The binder covers a strand-rich face of a sporulation and cell division repeat protein from Enterobacterales, together with the neighboring loops. This surface mixes hydrophobic side chains with lysine and arginine. The binder is a 121-residue nanobody (VHH), numbered sequentially along its chain rather than by an antibody scheme. All structures and binding effects described here are computed predictions, not experimental measurements.

Target sequence: MEPPKPKVEAPPAPKPEPKPVVEEKAAPTGKAYVVQLGALKNADKVNEIVGKLRGAGYRVYTSPSTPVQGKITRILVGPDASKDKLKGSLGELKQLSGLSGVVMGYTPN

Starting nanobody: QVQLQESGGGLVQAGGSLRLSCAASRSIRNISGWNWYRQPPGMQRELVATIDSDGLILYADSVKGRFTISRDRARNTVYLQMNSLKPEDTGVYYCNALYDYGDSDDIYQYWGQGTQVTVSS

In silico complex, binder last:
Amino acid sequence: MEPPKPKVEAPPAPKPEPKPVVEEKAAPTGKAYVVQLGALKNADKVNEIVGKLRGAGYRVYTSPSTPVQGKITRILVGPDASKDKLKGSLGELKQLSGLSGVVMGYTPN
Amino acid sequence: QVQLQESGGGLVQAGGSLRLSCAASRSIRNISGWNWYRQPPGMQRELVATIDSDGLILYADSVKGRFTISRDRARNTVYLQMNSLKPEDTGVYYCNALYDYGDSDDIYQYWGQGTQVTVSS
């Protein structure tokens, strides 16, 4: 599920990938949620936290997408259609990152 | 120094609308994002909406679908359009801007003085 594989082998021209999967093509354009985990200016620390969370299986991204030392980067977990699932993750997210997150509605710009 | 001033608050009936404005006294180049917070009576201040310089927009679940944050760069102003207001939306609304300071890991914030919103049934 997922484009899983930016972290895997990446030959550019195959199938699949990605395969949807079992998708029902019905576009899943419904509303989504994220955890806003924190905002940091230390790029190395951002990368460390992102790595820990991804290693634990979370979908994590940042805004801006490339952390720059001295500029604020927000760390976000998700998106996910289930706010309850994200709320259930807050404890583990705090344990892994040291940051207390808040579940927020996500609106693509 | 930069000052933020909120306006647009007031008394409104449930179901009504208000538009809050937050004007900065001058342009701030290093603002990474803008936030609206609110403080309901007797409660702690809570985040309501965020718009950052990369276009990320987030809302608290309690206002999602009813409130819209937007920014006018030319006027150094951020807005909060509040529709379908409920008595639970009553509180003091604060504008907040986060900015980068190049030499420090500290994140510095500008806060407005607040504008009262009261929603009657």
């Amino acid at each position: 599920m997922e484009p899983p594989k930016p972290k895997v082998e990446a030959p550019p021209a195959p199938k699949p990938e990605p395969k949807p999967v079992v998708e029902e093509k019905a576009a899943p354009t419904g509303k989504a949620y994220v955890v806003q985990l924190g905002a940091l200016k230390n790029a190395d620390k951002v990368n460390e936290i992102v790595g820990k969370l991804r290693g634990a299986g979370y979908r994590v991204y940042t805004s801006p997408s490339t952390p720059v030392q001295g500029k604020i980067t927000r760390i976000l977990v998700g998106p996910d259609a289930s706010k309850d699932k994200l709320k259930g993750s807050l404890g583990e997210l705090k344990q892994l990152s040291g940051l207390s997150g808040v579940v927020m509605g996500y609106t693509p710009n | 120094q930069v000052q933020l001033q909120e306006s647009g608050g007031g008394l409104v009936q449930a179901g009504g609308s208000l538009r809050l404005s937050c004007a900065a006294s001058r342009s701030i180049r290093n603002i990474s994002g803008w936030n609206w917070y609110r403080q309901p009576p007797g409660m702690q201040r809570e985040l309501v909406a965020t718009i950052d310089s990369d276009g990320l927009i987030l809302y608290a679940d309690s206002v999602k679908g009813r409130f819209t944050i937007s920014r006018d760069r030319a006027r150094n102003t951020v807005y909060l359009q509040m529709n379908s207001l409920k008595p639970e939306d009553t509180g003091v609304y604060y504008c907040n801007a986060l900015y980068d300071y190049g030499d420090s890991d500290d994140i510095y914030q500008y806060w407005g003085q607040g504008t009262q919103v009261t929603v009657s049934s």

Each trial edits the nanobody and is compared with the incumbent, the best design up to that point, which is initially the starting sequence.

Trial 1, L58→T/L98→I, gives a predicted loss. In the incumbent, L58 of CDR2 lies against target V34, Q36, M104 and Y106, while L98 of CDR3 only grazes target I72 and R74. The variant cannot be placed reliably. Threonine is shorter and more polar than leucine and may cover the largely hydrophobic patch poorly.

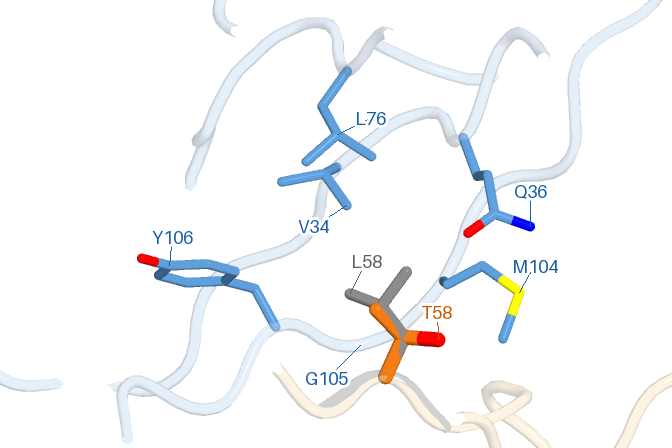
L58→T overlaid on the earlier pose near target V34, Q36, M104 and Y106, with the old side chain gray, the new one orange and target residues blue. Each close-up shows one of several predicted models, with close polar atoms joined by dashes; only those that persist from model to model count as bonds in the text.

With D54→V/D105→T in trial 2, the modelled interaction gets weaker. D54 of CDR2 rests against target P64, and D105 of CDR3 hydrogen-bonds to target Q69. Both acids give way to neutral, β-branched residues, but the resulting pose is too uncertain to show which edit matters.

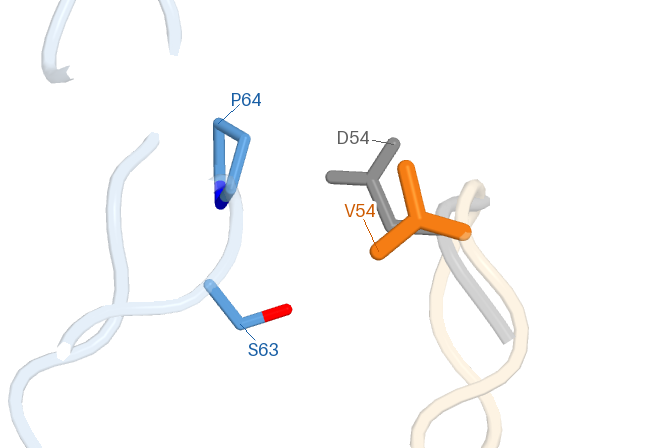
D54→V overlaid on the earlier pose near target S63 and P64.

Trial 3 introduces L58→I/I107→E, for a predicted loss. I107 of CDR3 contacts target A39, K41 and I72, and no dependable pose emerges once it is replaced. Glutamate could pair with the lysine but would put charge beside two nonpolar residues. Isoleucine at 58 keeps the hydrophobicity while changing the shape.

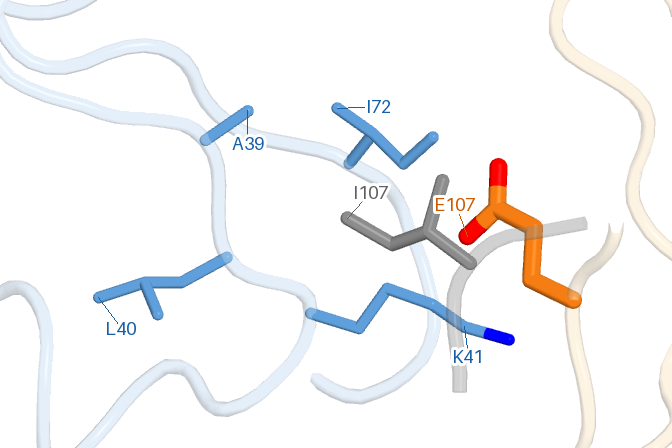
I107→E overlaid on the earlier pose near target A39, L40, K41 and I72.

The edits of trial 4, D54→K/Y101→R, weaken the modelled interaction and leave the binder's position unresolved. The incumbent has D54 against target P64 and a backbone hydrogen bond between Y101 of CDR3 and target K41. Both edits add positive charge, so repulsion from the target's basic residues is a plausible cause.

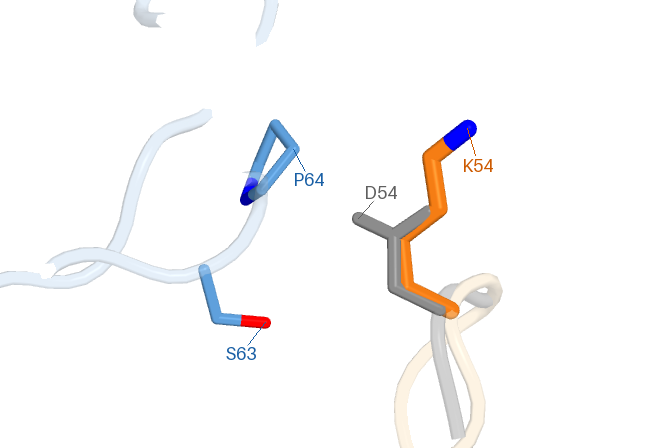
D54→K overlaid on the earlier pose near target S63 and P64.

In trial 5, D52→Y/L58→V produces a predicted loss. D52 of CDR2 hydrogen-bonds to target S63 and forms a salt bridge with target R74, which tyrosine cannot do. Valine also shortens the side chain on the patch around target M104. No reliable pose results. All three β-branched replacements for L58 have lost, though always alongside another edit.

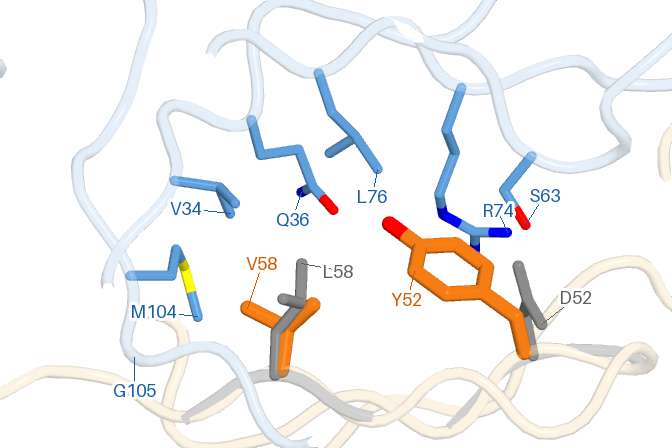
D52→Y and L58→V overlaid on the earlier pose near target V34, S63, R74 and M104.

Trial 6, G33→V/Y101→D, gives a large predicted gain and becomes the incumbent. G33 of CDR1 hardly reaches target R74, whereas valine sits against it. D101 forms a salt bridge with target K41 in place of the backbone hydrogen bond of Y101. Target R74 also gains a hydrogen bond from binder T50 and closer contact with binder D52. Better enclosure of the arginine and charge pairing with the lysine may both contribute.

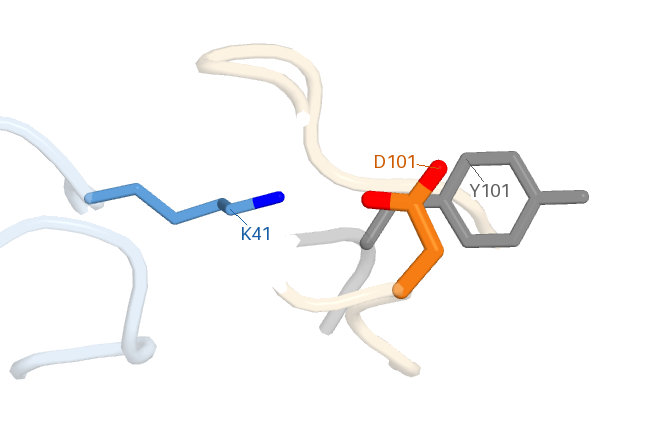
Y101→D beside target K41.

With Y99→A/D105→T in trial 7, the modelled interaction gets much weaker. Position 99 of CDR3 remains marginal to target I72, while T105 loses the hydrogen bond to target Q69 and finds no lasting partner. The pose shifts: binder D100 gains a salt bridge with target K41, but framework K64 loses its hydrogen bond to the backbone of target A32. The loss may reflect this rearrangement more than any single contact.

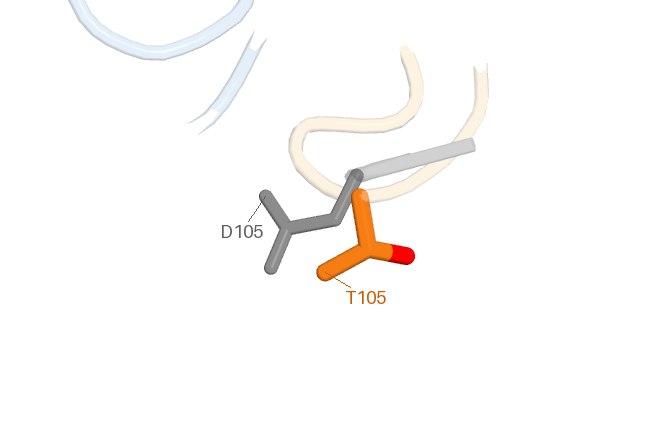
D105→T with the old binder overlaid on the new pose, and no target residue close enough to draw.

Trial 8, S32→N/I57→V, brings a large predicted loss. Position 32 of CDR1 touches target I72 both before and after. I57 of CDR2 only skims target G105, Y106 and T107, whereas V57 meets target N109 in a shifted pose. The larger asparagine may displace the binder, but these contacts do not account for the size of the loss.

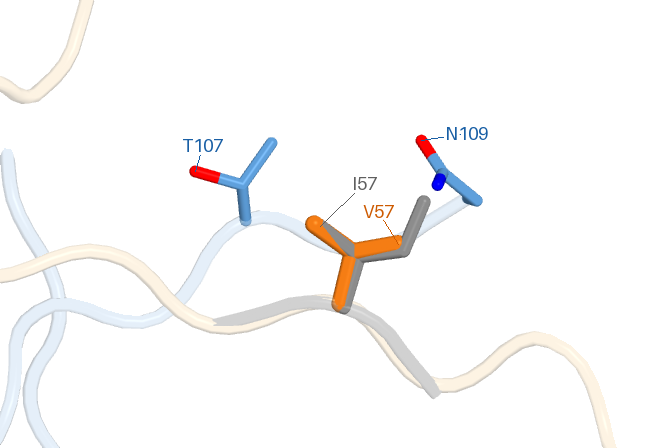
I57→V near target T107 and N109, with the old binder overlaid on the new pose.

For T50→V/D54→S in trial 9, the result is a predicted loss. Valine resembles T50 of CDR2 in shape but lacks its hydroxyl, so the hydrogen bond to target R74 gives way to faint contact with target Q36, R74 and M104. S54 loses the contact with target P64 and only brushes target S63. Either lost interaction could contribute.

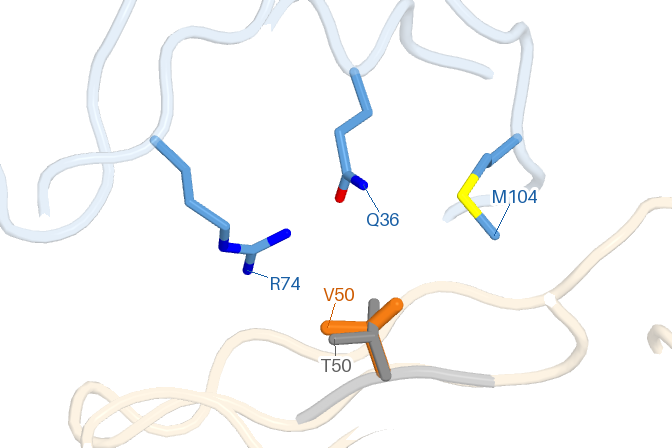
T50→V near target Q36, R74 and M104, with the old binder overlaid on the new pose.

In trial 10, S32→V/L56→N makes the modelled interaction much weaker, with no settled pose. In the incumbent, L56 of CDR2 lies against target S63, L76 and Y106. Asparagine is similar in size but polar, and probably suits this mostly nonpolar site less well. Valine at 32 adds bulk beside target I72.

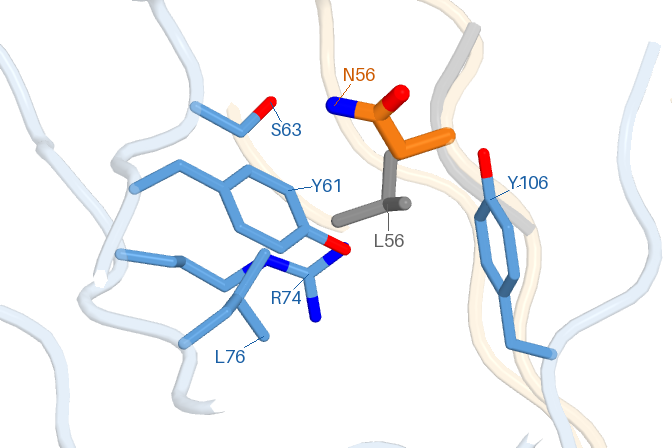
L56→N overlaid on the earlier pose near target S63, L76 and Y106.

Trial 11 makes S32→H/N35→R, a large predicted loss. Binder S32 adjoins target I72, and N35 of CDR1 lies just within reach of target R74. The variant has no trustworthy placement. Histidine may crowd the isoleucine, and the new arginine may disturb the surroundings of the target's own.

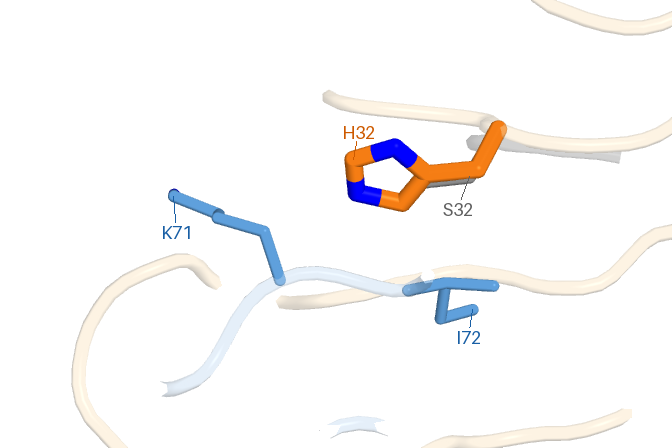
S32→H beside target K71 and I72.

After N35→T/Y99→D in trial 12, the modelled interaction is much weaker and the pose is indeterminate. Binder N35 and Y99 make only glancing contact with target R74 and I72, respectively, so direct contacts explain little. An effect on the nanobody's own loop structure is possible.

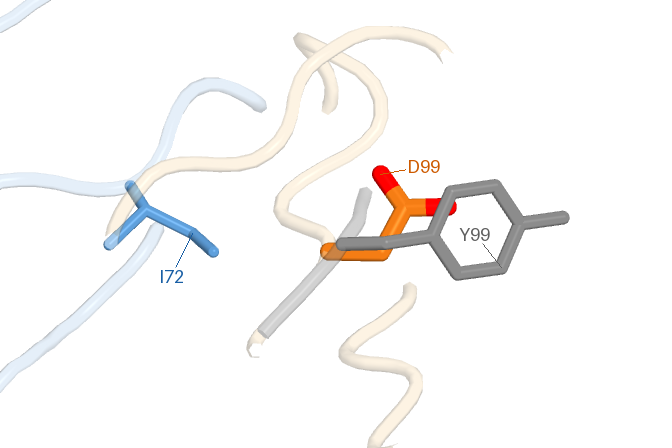
Y99→D overlaid on the earlier pose near target I72.

Trial 13, S32→D/N35→A, yields a large predicted loss, and the model cannot position the binder with confidence. Aspartate would bring a larger, charged group against target I72, while alanine removes the amide near target R74. Every replacement for S32 so far has been bigger than serine, which suggests limited room.

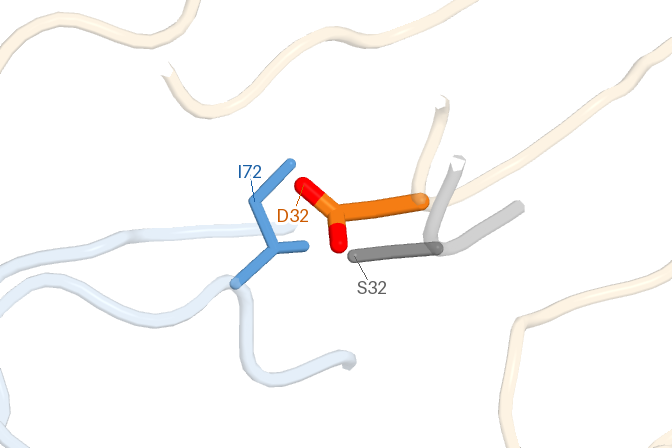
S32→D beside target I72.

With N35→Q/I57→Q, trial 14 shows a large predicted loss. Binder N35 is peripheral to target R74, as binder I57 is to target G105, Y106 and T107, yet the variant has no reliable pose. Larger, smaller and charged replacements for N35 have all lost, hinting at a structural role, although none is tested alone.

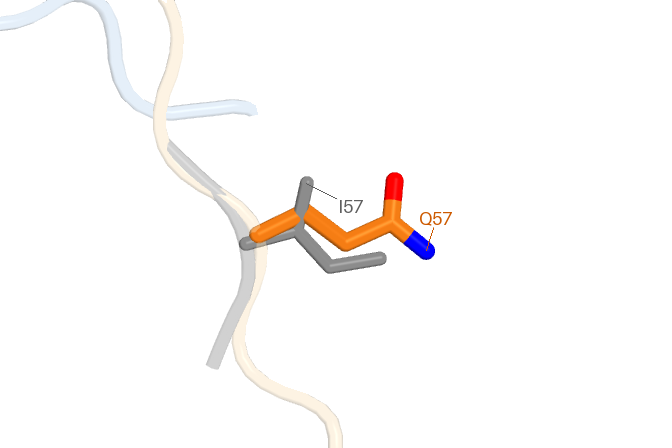
I57→Q overlaid on the earlier pose, with no target residue close enough to draw.

In trial 15, S32→A/G102→D strengthens the modelled interaction, and both edits are carried forward. Binder A32 keeps the contact with target I72 through a small, nonpolar side chain, consistent with a tight site. G102 of CDR3 only grazes target K41 and G70, whereas D102 forms a salt bridge with target K71. Binder D101 also gains a backbone hydrogen bond to target K41. Either edit could supply the benefit.

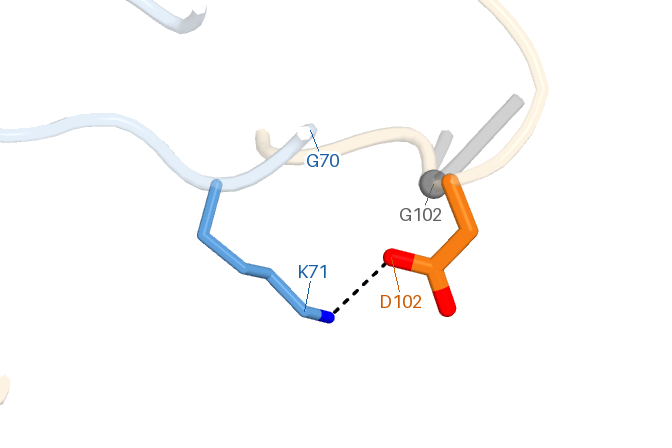
G102→D near target G70 and K71.

Trial 16, D105→L/D106→E, gives a predicted gain and replaces the incumbent. By this stage binder D105 makes only slight contact with target K41 and Q69, and leucine settles against both. E106 retains the backbone hydrogen bond to target K41, and binder T50 makes closer contact with target R74. Leucine's longer, nonpolar side chain may cover the aliphatic parts of the lysine and glutamine better than aspartate or threonine can.

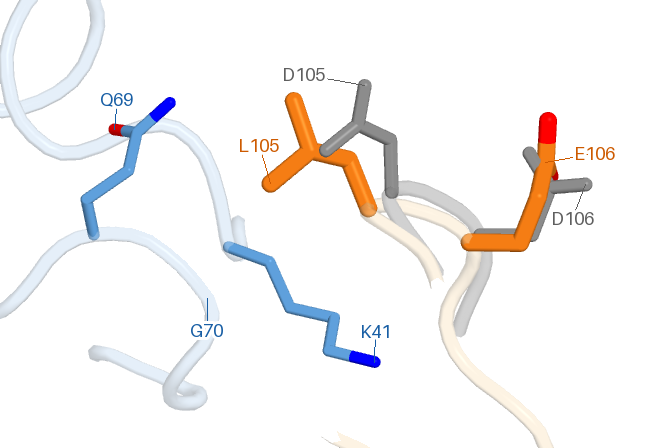
D105→L and D106→E near target K41, Q69 and G70.

With Y99→S/Y108→D in trial 17, the modelled interaction gets stronger, and the variant becomes the incumbent. Position 99 stays at the fringe of target K41 and I72, and position 108 of CDR3 has no persistent target contact before or after. Binder D102 gains a backbone hydrogen bond to target K41, while binder L58 loses contact with target Q36. The benefit is probably indirect, perhaps through loop shape or added negative charge.

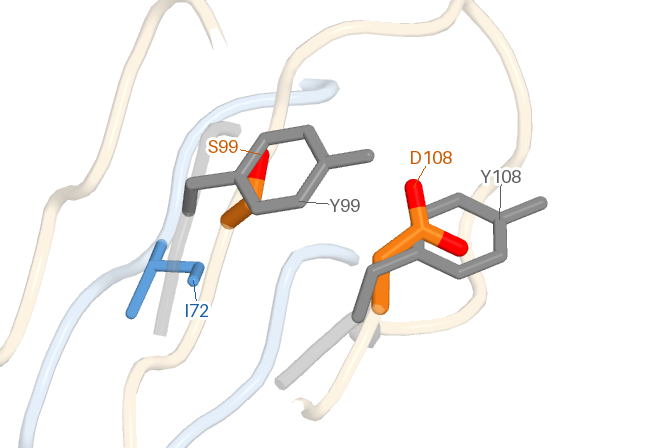
Y99→S and Y108→D, with target I72 drawn.

Trial 18, L56→Y/S99→K, results in a large predicted loss. Y56 keeps the contact with target L76, exchanges target S63 for Y106, and makes a backbone hydrogen bond with target R74. K99 remains marginal to target K41 and I72. However, binder D100 loses contact with target K41, binder D102 loses its backbone hydrogen bond to that lysine, and binder I107 parts from target L40. The added positive charge may unsettle CDR3, though the tyrosine could also move the binder.

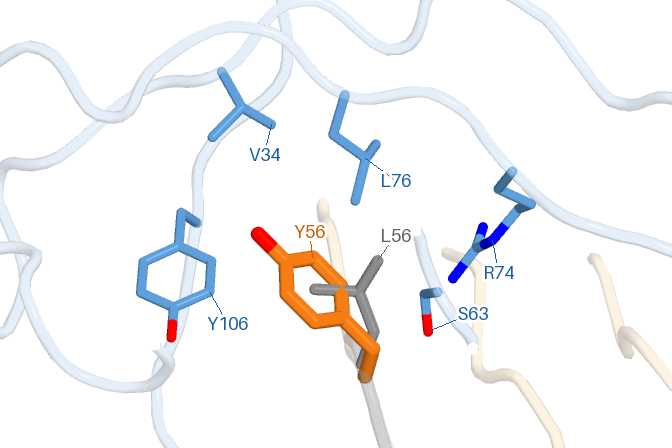
L56→Y near target S63, R74, L76 and Y106, with the old binder overlaid on the new pose.

In trial 19, T50→Y/D52→E makes the modelled interaction much weaker, and no dependable pose remains. In the incumbent, T50 hydrogen-bonds to target R74, while D52 forms a salt bridge with it and hydrogen-bonds to target S63. Tyrosine keeps a hydroxyl and glutamate keeps the charge, but both are longer, suggesting that this site depends on precise reach.

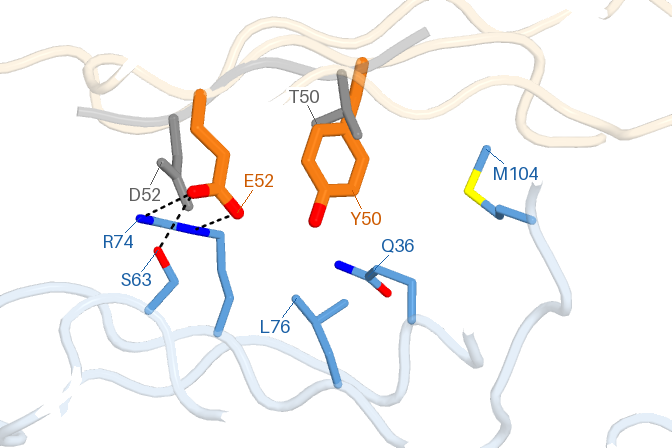
T50→Y and D52→E near target Q36, S63, R74, L76 and M104.

The best design overall is that of trial 17, carrying S32→A/G33→V/Y99→S/Y101→D/G102→D/D105→L/D106→E/Y108→D. It shows a large predicted gain over the start, and its interface is modelled with confidence.

Final nanobody: QVQLQESGGGLVQAGGSLRLSCAASRSIRNIAVWNWYRQPPGMQRELVATIDSDGLILYADSVKGRFTISRDRARNTVYLQMNSLKPEDTGVYYCNALSDDDDSLEIDQYWGQGTQVTVSS

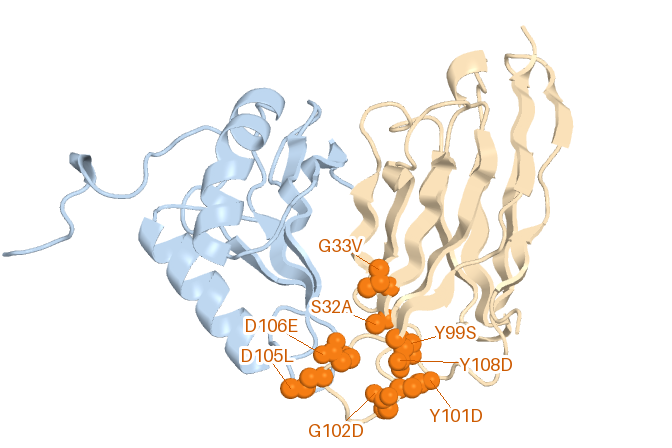
The final complex, with the target pale blue, the binder pale orange and the side chains that differ from the start as orange spheres.

Because every trial pairs two edits, preferences at single positions remain inferences. Around target R74, the predictions favor binder V33 for nonpolar contact, T50 for a short hydroxyl and D52 for a short carboxylate that also reaches target S63. Beside them, small binder A32 suits target I72, and binder D54 meets target P64. The hydrophobic face favors leucines: binder L56 on target L76, L58 on target V34, M104 and Y106, and framework L47 on target M104. Binder Y59 pairs backbone to backbone with target G105, and framework D61 engages target Y33 and K83.

At the target's lysine-bearing loops, the predictions favor an acidic CDR3 with well-placed aliphatic residues. Binder D100 contacts target K41, K71 and I72. In the final model, the salt bridge to target K41 comes from binder D102, which joins S104 and E106 in backbone hydrogen bonding to that lysine. Binder L105 and I107 add nonpolar cover, L105 over target K41, N42 and Q69, and I107 over target A39, L40, K41 and I72.

The predictions disfavor added positive charge, anything larger than serine at binder position 32, longer side chains at 50 and 52, and β-branched residues at 58. They also favor leaving binder N35, D54, L56, I57 and I107 as they are.